# A nanobody against a Legionella lysozyme inhibitor domain

Let's begin with the starting design, a 118-residue nanobody whose three CDR loops lay across strands and loops of its target, a C-type lysozyme inhibitor domain-containing protein from Legionella.

The target: MKKGLAVLMVFLGFPVFAGTKTMECVLQGVSERVIFALPEKAGEMPSIDFVYPVKVSLYSLRDNNLLLMAVDSEDSSRPRLFISAQKTANQSGYDGQFMTDAGGNALQVDNGPVRCHLKQLNRPE

The starting nanobody: QVQLQESGGGLVQPGGSLRLSCAASGSTFSIFTMGWYRQVPGKERELVATISRFGSTYFADSARGRFTISRGNAKNTVYLQMNNLKPEDTAVYYCWSKRVIVGDHSTWGQGTQVTVSS

Computed backbone of the complex, before any changes:
């Protein structure tokens, strides 16, 4: 009797990255953008991309309201970024106000209008 | 699943220059801000410089005016040019990147030693 070798064809699944939903905010008077990934799990904090390293201390995206506060990544007592915005009725965007502190030892506070939009981060090809 | 590889560290005399390089590999589509931290043994890691995906930069007070940071054309490589080096710049320099993904925030390199000594 011949020994049968069963060949199991294992399909190597290519990783499929669903696009990551992001919020991209333009801060009036600041040449930089603030970008963060939207959390999918309750209580999870977003990771924020900003030229100054920060850690989110407060995040809420509830119905039509966005609230975000981030502190210095090395000093939790120093706020570096605050955004409060509301979704507009006829837009997919959020309009509101921001505050940033981009200073070193001394404060360098900026504030003004902010506009945020939902975007999707591109997948690898 | 991003990896950072530093190079360019070494021994240099006071007043000298070094250029550090860091290359990112893996799932680099999510890399945005990149930069450098440094650590002296027995002290906490401190920020040195950052560069955003859009070209904006930040420098710690200790580095401002002496160091420059730039980013390669593909945006997966960052360079730190360190001029007029002083003994207090002696440290392990770590490449760092911010990733824009859910639940994963930062990636660190292995570190490269910079020693400024007469």
């Amino acid at each position: 009797m011949k020994k049968g070798l069963a060949v199991l064809m294992v399909f190597l699944g290519f990783p499929v990255f669903a696009g990551t939903k992001t919020m991209e905010c333009v801060l009036q008077g600041v040449s930089e953008r603030v970008i963060f990934a939207l959390p999918e799990k309750a209580g999870e904090m977003p990771s924020i991309d900003f030229v100054y390293p920060v850690k989110v201390s407060l995040y809420s995206l509830r119905d039509n309201n966005l609230l975000l506060m981030a502190v210095d990544s090395e000093d939790s007592s120093r706020p570096r970024l605050f955004i409060s915005a509301q979704k507009t009725a006829n837009q997919s965007g959020y309009d509101g106000q921001f505050m940033t502190d981009a200073g070193g030892n001394a404060l360098q506070v900026d504030n003004g209008p902010v506009r945020c939009h939902l975007k999707q981060l591109n997948r690898p090809e | 699943q991003v990896q950072l590889q530093e190079s360019g560290g070494g021994l240099v005399q006071p007043g000298g220059s070094l250029r550090l390089s860091c290359a990112a590999s893996g799932s680099t589509f999510s890399i945005f801000t990149m930069g450098w931290y440094r650590q002296v043994p027995g002290k906490e890691r401190e920020l040195v410089a950052t560069i955003s995906r859009f070209g904006s930069t930040y420098f710690a007070d200790s580095a401002r005016g002496r160091f420059t940071i730039s980013r390669g054309n593909a945006k997966n490589t960052v360079y730190l040019q360190m001029n007029n080096l002083k003994p207090e710049d002696t440290a392990v320099y770590y490449c760092w990147s911010k990733r824009v993904i859910v639940g994963d925030h930062s990636t660190w390199g292995q570190g490269t030693q910079v020693t400024v000594s007469s």

Every structure and binding outcome here was predicted by computer, and none was measured. Numbering runs sequentially along each chain, without an antibody scheme.

The binder's F32, F54 and V100 gathered around target I35, while its T33 hydrogen-bonded to target D49. Its L47, Y58 and W96 covered target Y52 and P53. Each trial mutated the current lead, the best design up to that point.

## Around target E32 and D49

Trial 1 was F32→N + S56→K + K98→L. F32 had rested on target I35, D49 and L121, while S56 and K98 hydrogen-bonded to target E32 and S47, respectively. With these mutations, the modelled complex appeared far less stable than the start. No reliable pose emerged to show why.

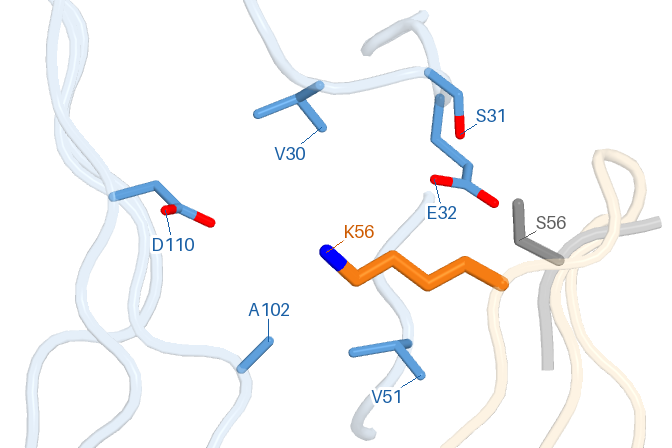
S56→K near target E32 and V51, with the old side chain gray, the new one orange and target residues blue. Here and below, any dashes link polar atoms that lie close in one sampled model; the text counts only contacts that most of the models share.

Trial 2 was F29→W + F32→I + F54→Y + S56→L. It revisited two of those positions and added F29, which lay on target L121 and P124, and F54, on target R33 and I35. The prediction was a far looser binder than the start. Y54 gained a hydrogen bond to target E24, but positions 52 and 56 lost theirs to E32, and I32 kept only D49. The losses may have outweighed the gains.

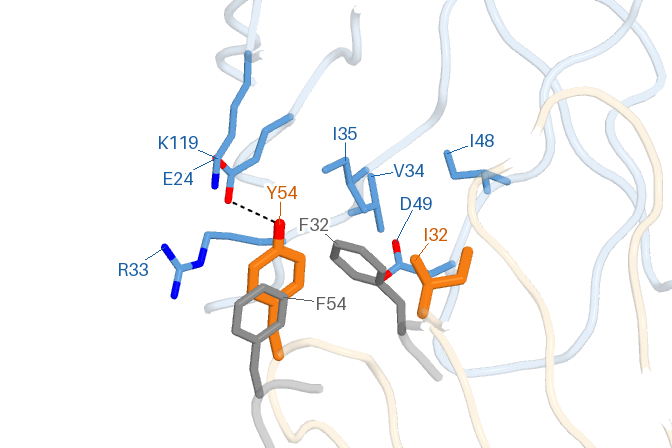
F54→Y and F32→I near target E24, R33, I35 and D49.

Trial 3 was F29→D + T50→E + G103→E + D104→G. Besides F29's packing, T50 had bonded to the backbone of target V51; the other two made little or no contact. The start was expected to remain much the better binder. The variant could not be placed reliably, but extra negative charge may suit this acidic site poorly.

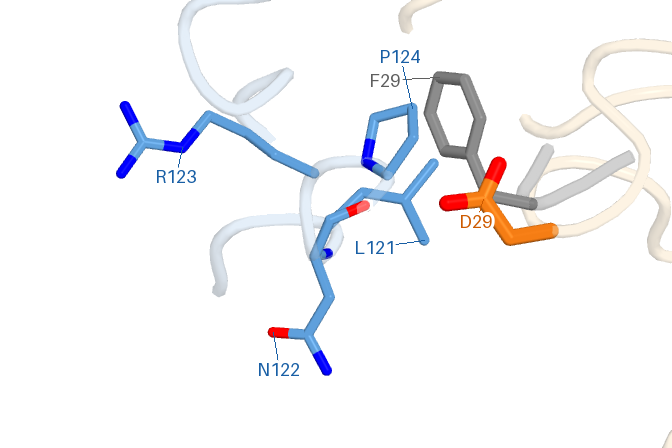
F29→D, overlaid on the earlier pose, near target L121, R123 and P124.

Trial 4 was T28→I + S52→N + R53→S. Only S52 had held a steady contact, a hydrogen bond to target E32. So changed, the nanobody was predicted to bind more readily, and it became the current lead. The pose shifted: N52 bonded to the target backbone at R33 and D49, and S53 used both backbone and side chain to bond to D49. These small polar residues probably fitted the aspartate well, though no mutation was tested alone.

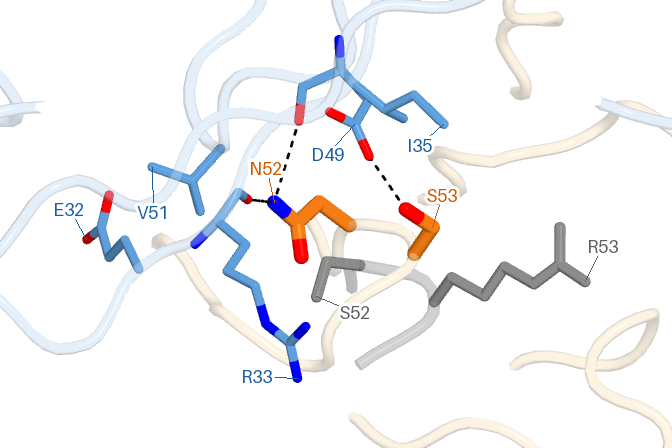
S52→N and R53→S near target E32, R33 and D49.

## The strand around target I35 and its neighbouring loops

Trial 5 was S27→R + K98→Y + V100→T. S27 had no stable partner, K98 bonded to the target backbone at I48 and V54, and V100 sat against target I35, F36 and D49. The computed complex appeared much less stable than the current lead's. Its pose was uncertain, but losing lysine's amine or putting a hydroxyl on a hydrophobic patch could have been costly.

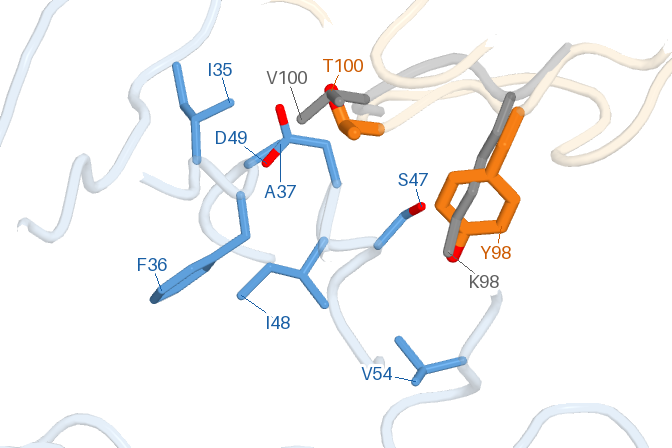
K98→Y and V100→T, overlaid on the earlier pose, near target I35, F36, I48 and V54.

Trial 6 was F29→I + F32→M + N52→S + V100→L. F29 had by now lost steady contact, while the other three all touched target D49. Predicted binding was far looser than the current lead's, with no dependable pose. Serine may have been too short to make asparagine's bonds.

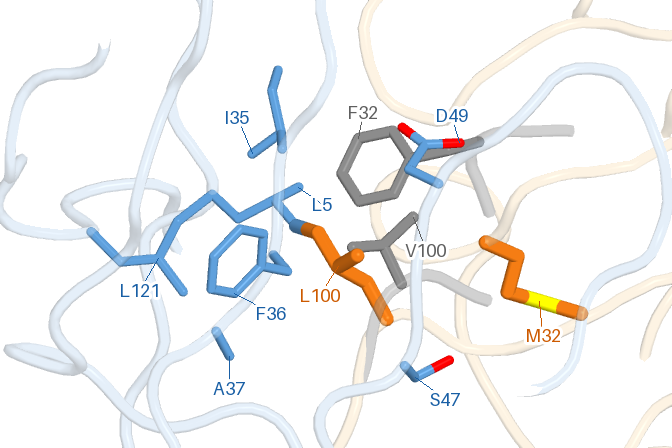
V100→L and F32→M near target I35, F36 and D49.

Trial 7 was N52→R + S53→R + Y58→M. The first two had bonded to target D49, and Y58 lay on target V51 and Y52. The current lead was expected to stay the better binder by far. R52 formed a salt bridge with target D49, yet position 53 lost its bonds, the pose moved, and F54 left target E24 and R33. Attractive charge apparently could not make up for the bulk.

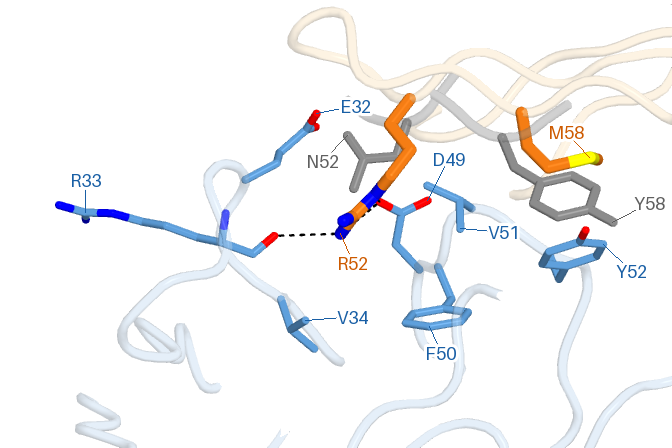
N52→R and Y58→M near target E32, D49, V51 and Y52.

Trial 8 was T50→W + S56→Q + V100→L. T50 and S56 had contacted target V51, and V100 the I35 patch. This nanobody was predicted to bind much less readily than the current lead. All three side chains grew, so crowding is plausible, though no trustworthy pose confirmed it.

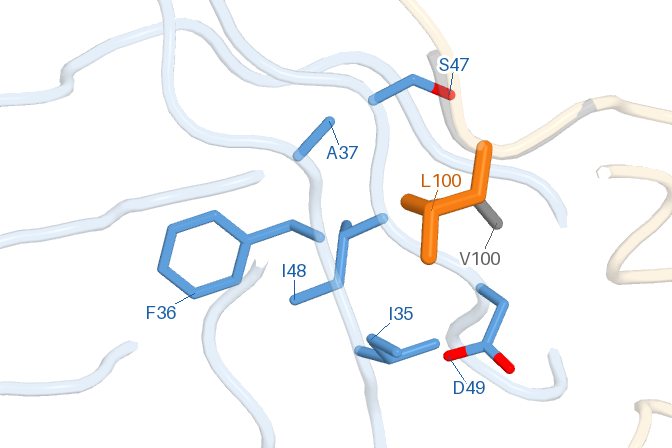
V100→L, overlaid on the earlier pose, near target I35, F36 and A37.

Trial 9 was S27→D + F54→L + V100→K. S27 had been free, F54 spanned target E24, R33, V34 and I35, and V100 also touched I35. The modelled complex looked far less stable than the current lead's. Its geometry was unresolved, but the strand probably lost useful hydrophobic cover.

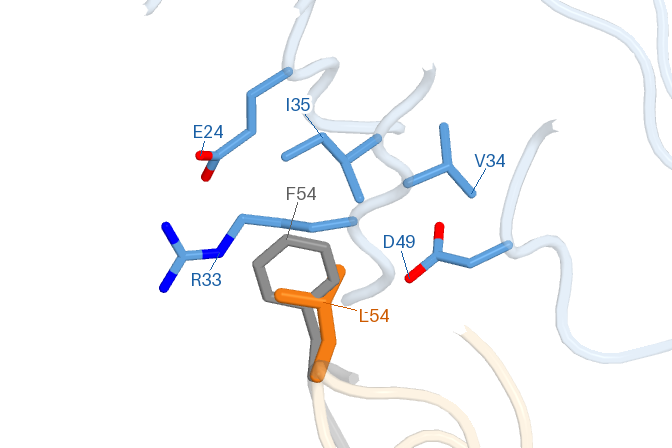
F54→L, overlaid on the earlier pose, near target E24, R33, V34 and I35.

Trial 10 was T57→E + Y58→V + V102→T. T57 had grazed target V51, Y58 covered target V51 and Y52, and V102 met target P39 and E44. The mutations likely made a far looser binder than the current lead, by prediction. Without a clear pose, weaker packing is only a guess at the cause.

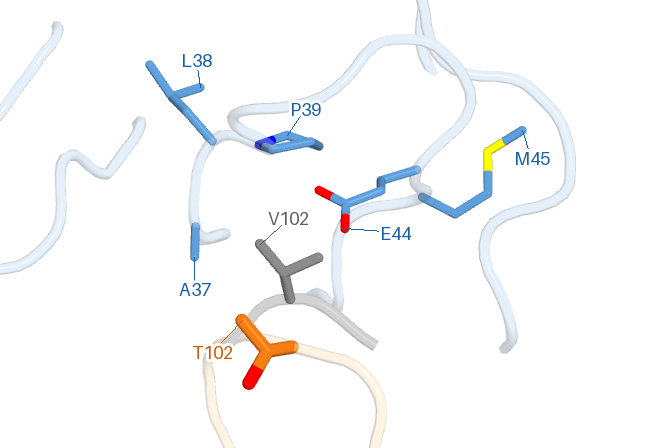
V102→T, overlaid on the earlier pose, near target P39 and E44.

## CDR1 and the target's C-terminal end

Trial 11 was F29→I + N52→Y + F54→H. F29 had no regular partner, while N52 and F54 both engaged target R33. The current lead was expected to bind far better. The variant found no convincing placement, perhaps because tyrosine could not fit where asparagine had.

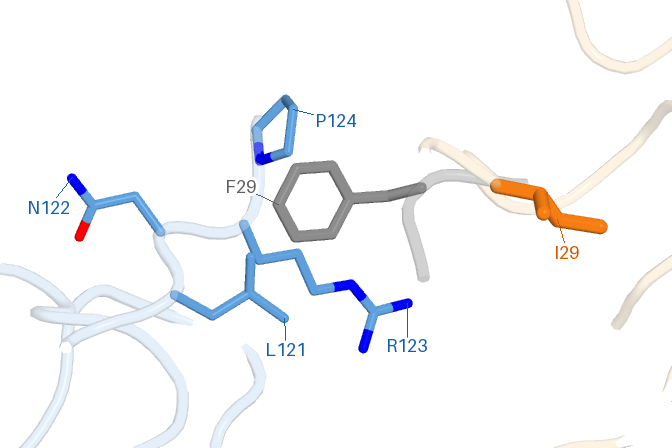
F29→I, overlaid on the earlier pose, near target L121, R123 and P124.

Trial 12 was F29→S + S30→G + R99→E. Only R99 had a steady contact, from its backbone to target S47. The nanobody was now predicted to bind more readily, and all three mutations were kept. E99 preserved that bond, S29 brushed target L121 and R123, and the binder's I31 settled onto L121. Smaller neighbours may have given I31 room, though the contacts explain little.

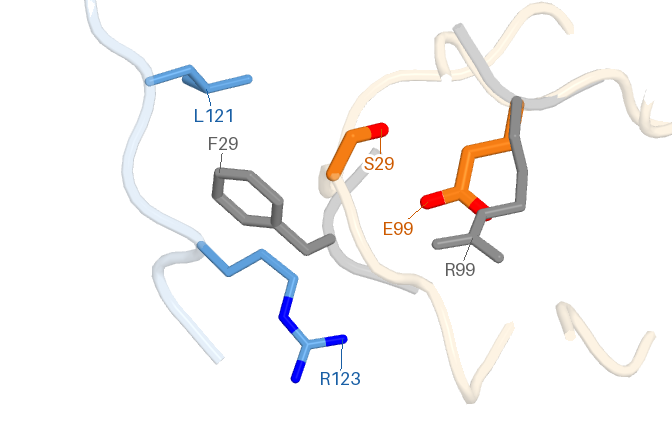
F29→S and R99→E, with the old binder overlaid on the new pose and target L121 and R123 drawn.

## CDR2 and the surface near target Y52

Trial 13 was I28→P + T57→D + Y58→K. I28 had been free, T57 skimmed target V51, and Y58 rested on target Y52. The computed complex appeared far less stable than the current lead's. K58 still reached target Y52 and added A102, while P28 grazed target R123. Losing the aromatic ring may have mattered, but the contacts leave that open.

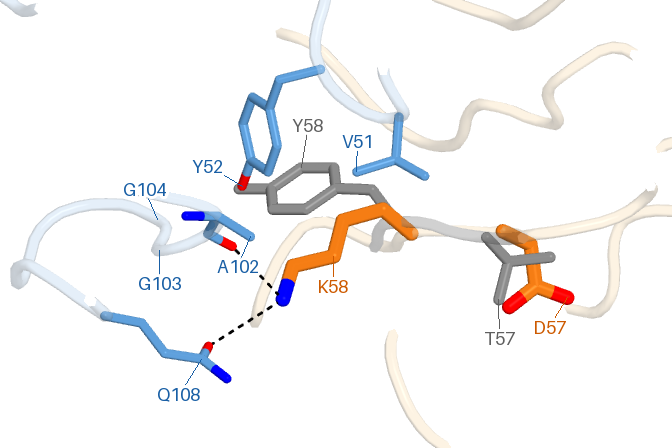
Y58→K and T57→D near target V51, Y52 and A102.

Trial 14 was I31→L + F32→N + Y58→W + H105→G. I31 had touched target I35 and L121, and Y58 target Y52; the others had no lasting contact. The prediction was a tighter binder, which became the current lead. L31 kept both partners, while W58 spread over target V51, Y52 and A102 and bonded to A102's backbone. The binder's R45 also gained a salt bridge to target E74. The larger ring plausibly helped, though its effect was not isolated.

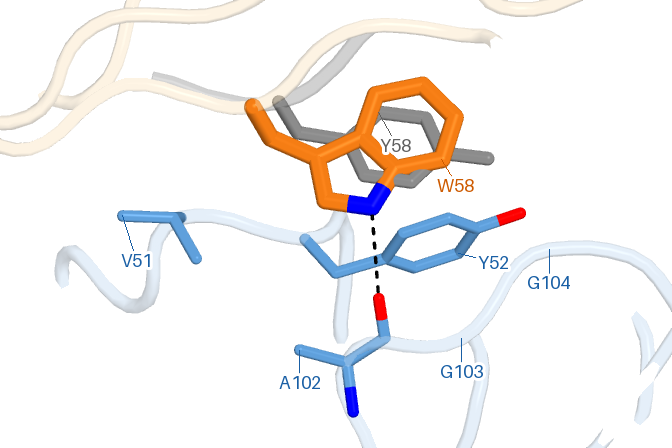
Y58→W near target V51, Y52 and A102.

Trial 15 was I28→F + S53→R + F54→D. I28 had brushed target R123, S53 bonded to target D49, and F54 covered target E24 and the I35 strand. The current lead was expected to remain far the better binder. No pose was reliable, but arginine may have broken the D49 bonds, and aspartate would replace a packing ring with a charge near E24.

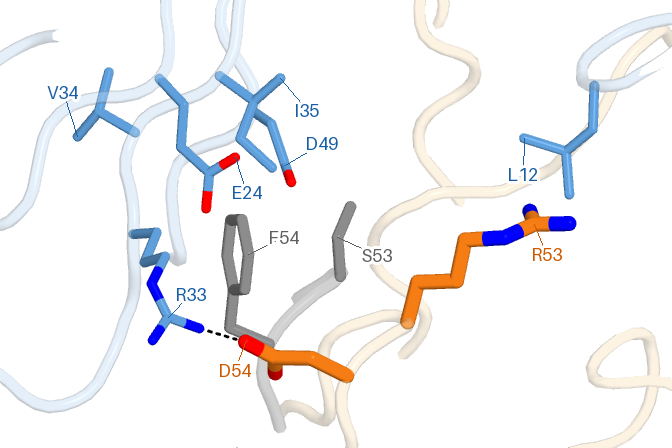
F54→D and S53→R near target E24, R33, I35 and D49.

## The whole interface

The best design came from trial 14 and also carried the mutations of trials 4 and 12. It was predicted to bind far better than the start, through a confidently modelled interface.

Its sequence: QVQLQESGGGLVQPGGSLRLSCAASGSISGLNTMGWYRQVPGKERELVATINSFGSTWFADSARGRFTISRGNAKNTVYLQMNNLKPEDTAVYYCWSKEVIVGDGSTWGQGTQVTVSS

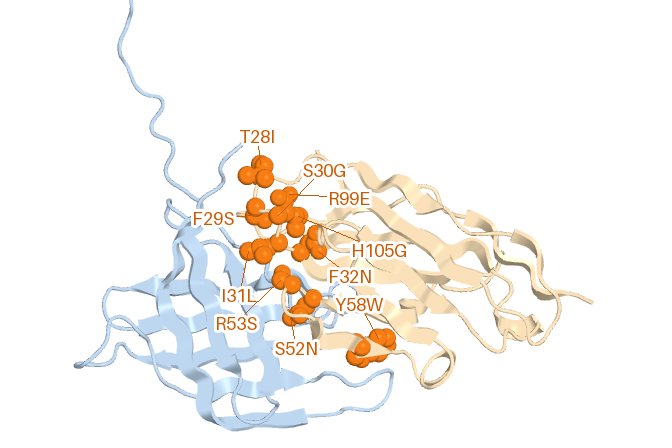
The final complex, with the target pale blue, the binder pale orange and side chains that differ from the start as orange spheres.

So what does this target want? Mutations came in groups, so single-position lessons are inferences. The predictions favored small polar binder residues, T33, N52 and S53, around target D49, with T50 and K98 bonding to the target's backbone. They favored hydrophobic cover on the target's I35 strand from L31, F54 and V100, and a broad aromatic at binder position 58, joining L47 and W96 over the target's V51 to P53 loop.

They went against designs with bulky residues at binder positions 50, 52 or 53, even when a salt bridge formed. They also went against every design that removed the ring at 58 or replaced F54, K98 or V100.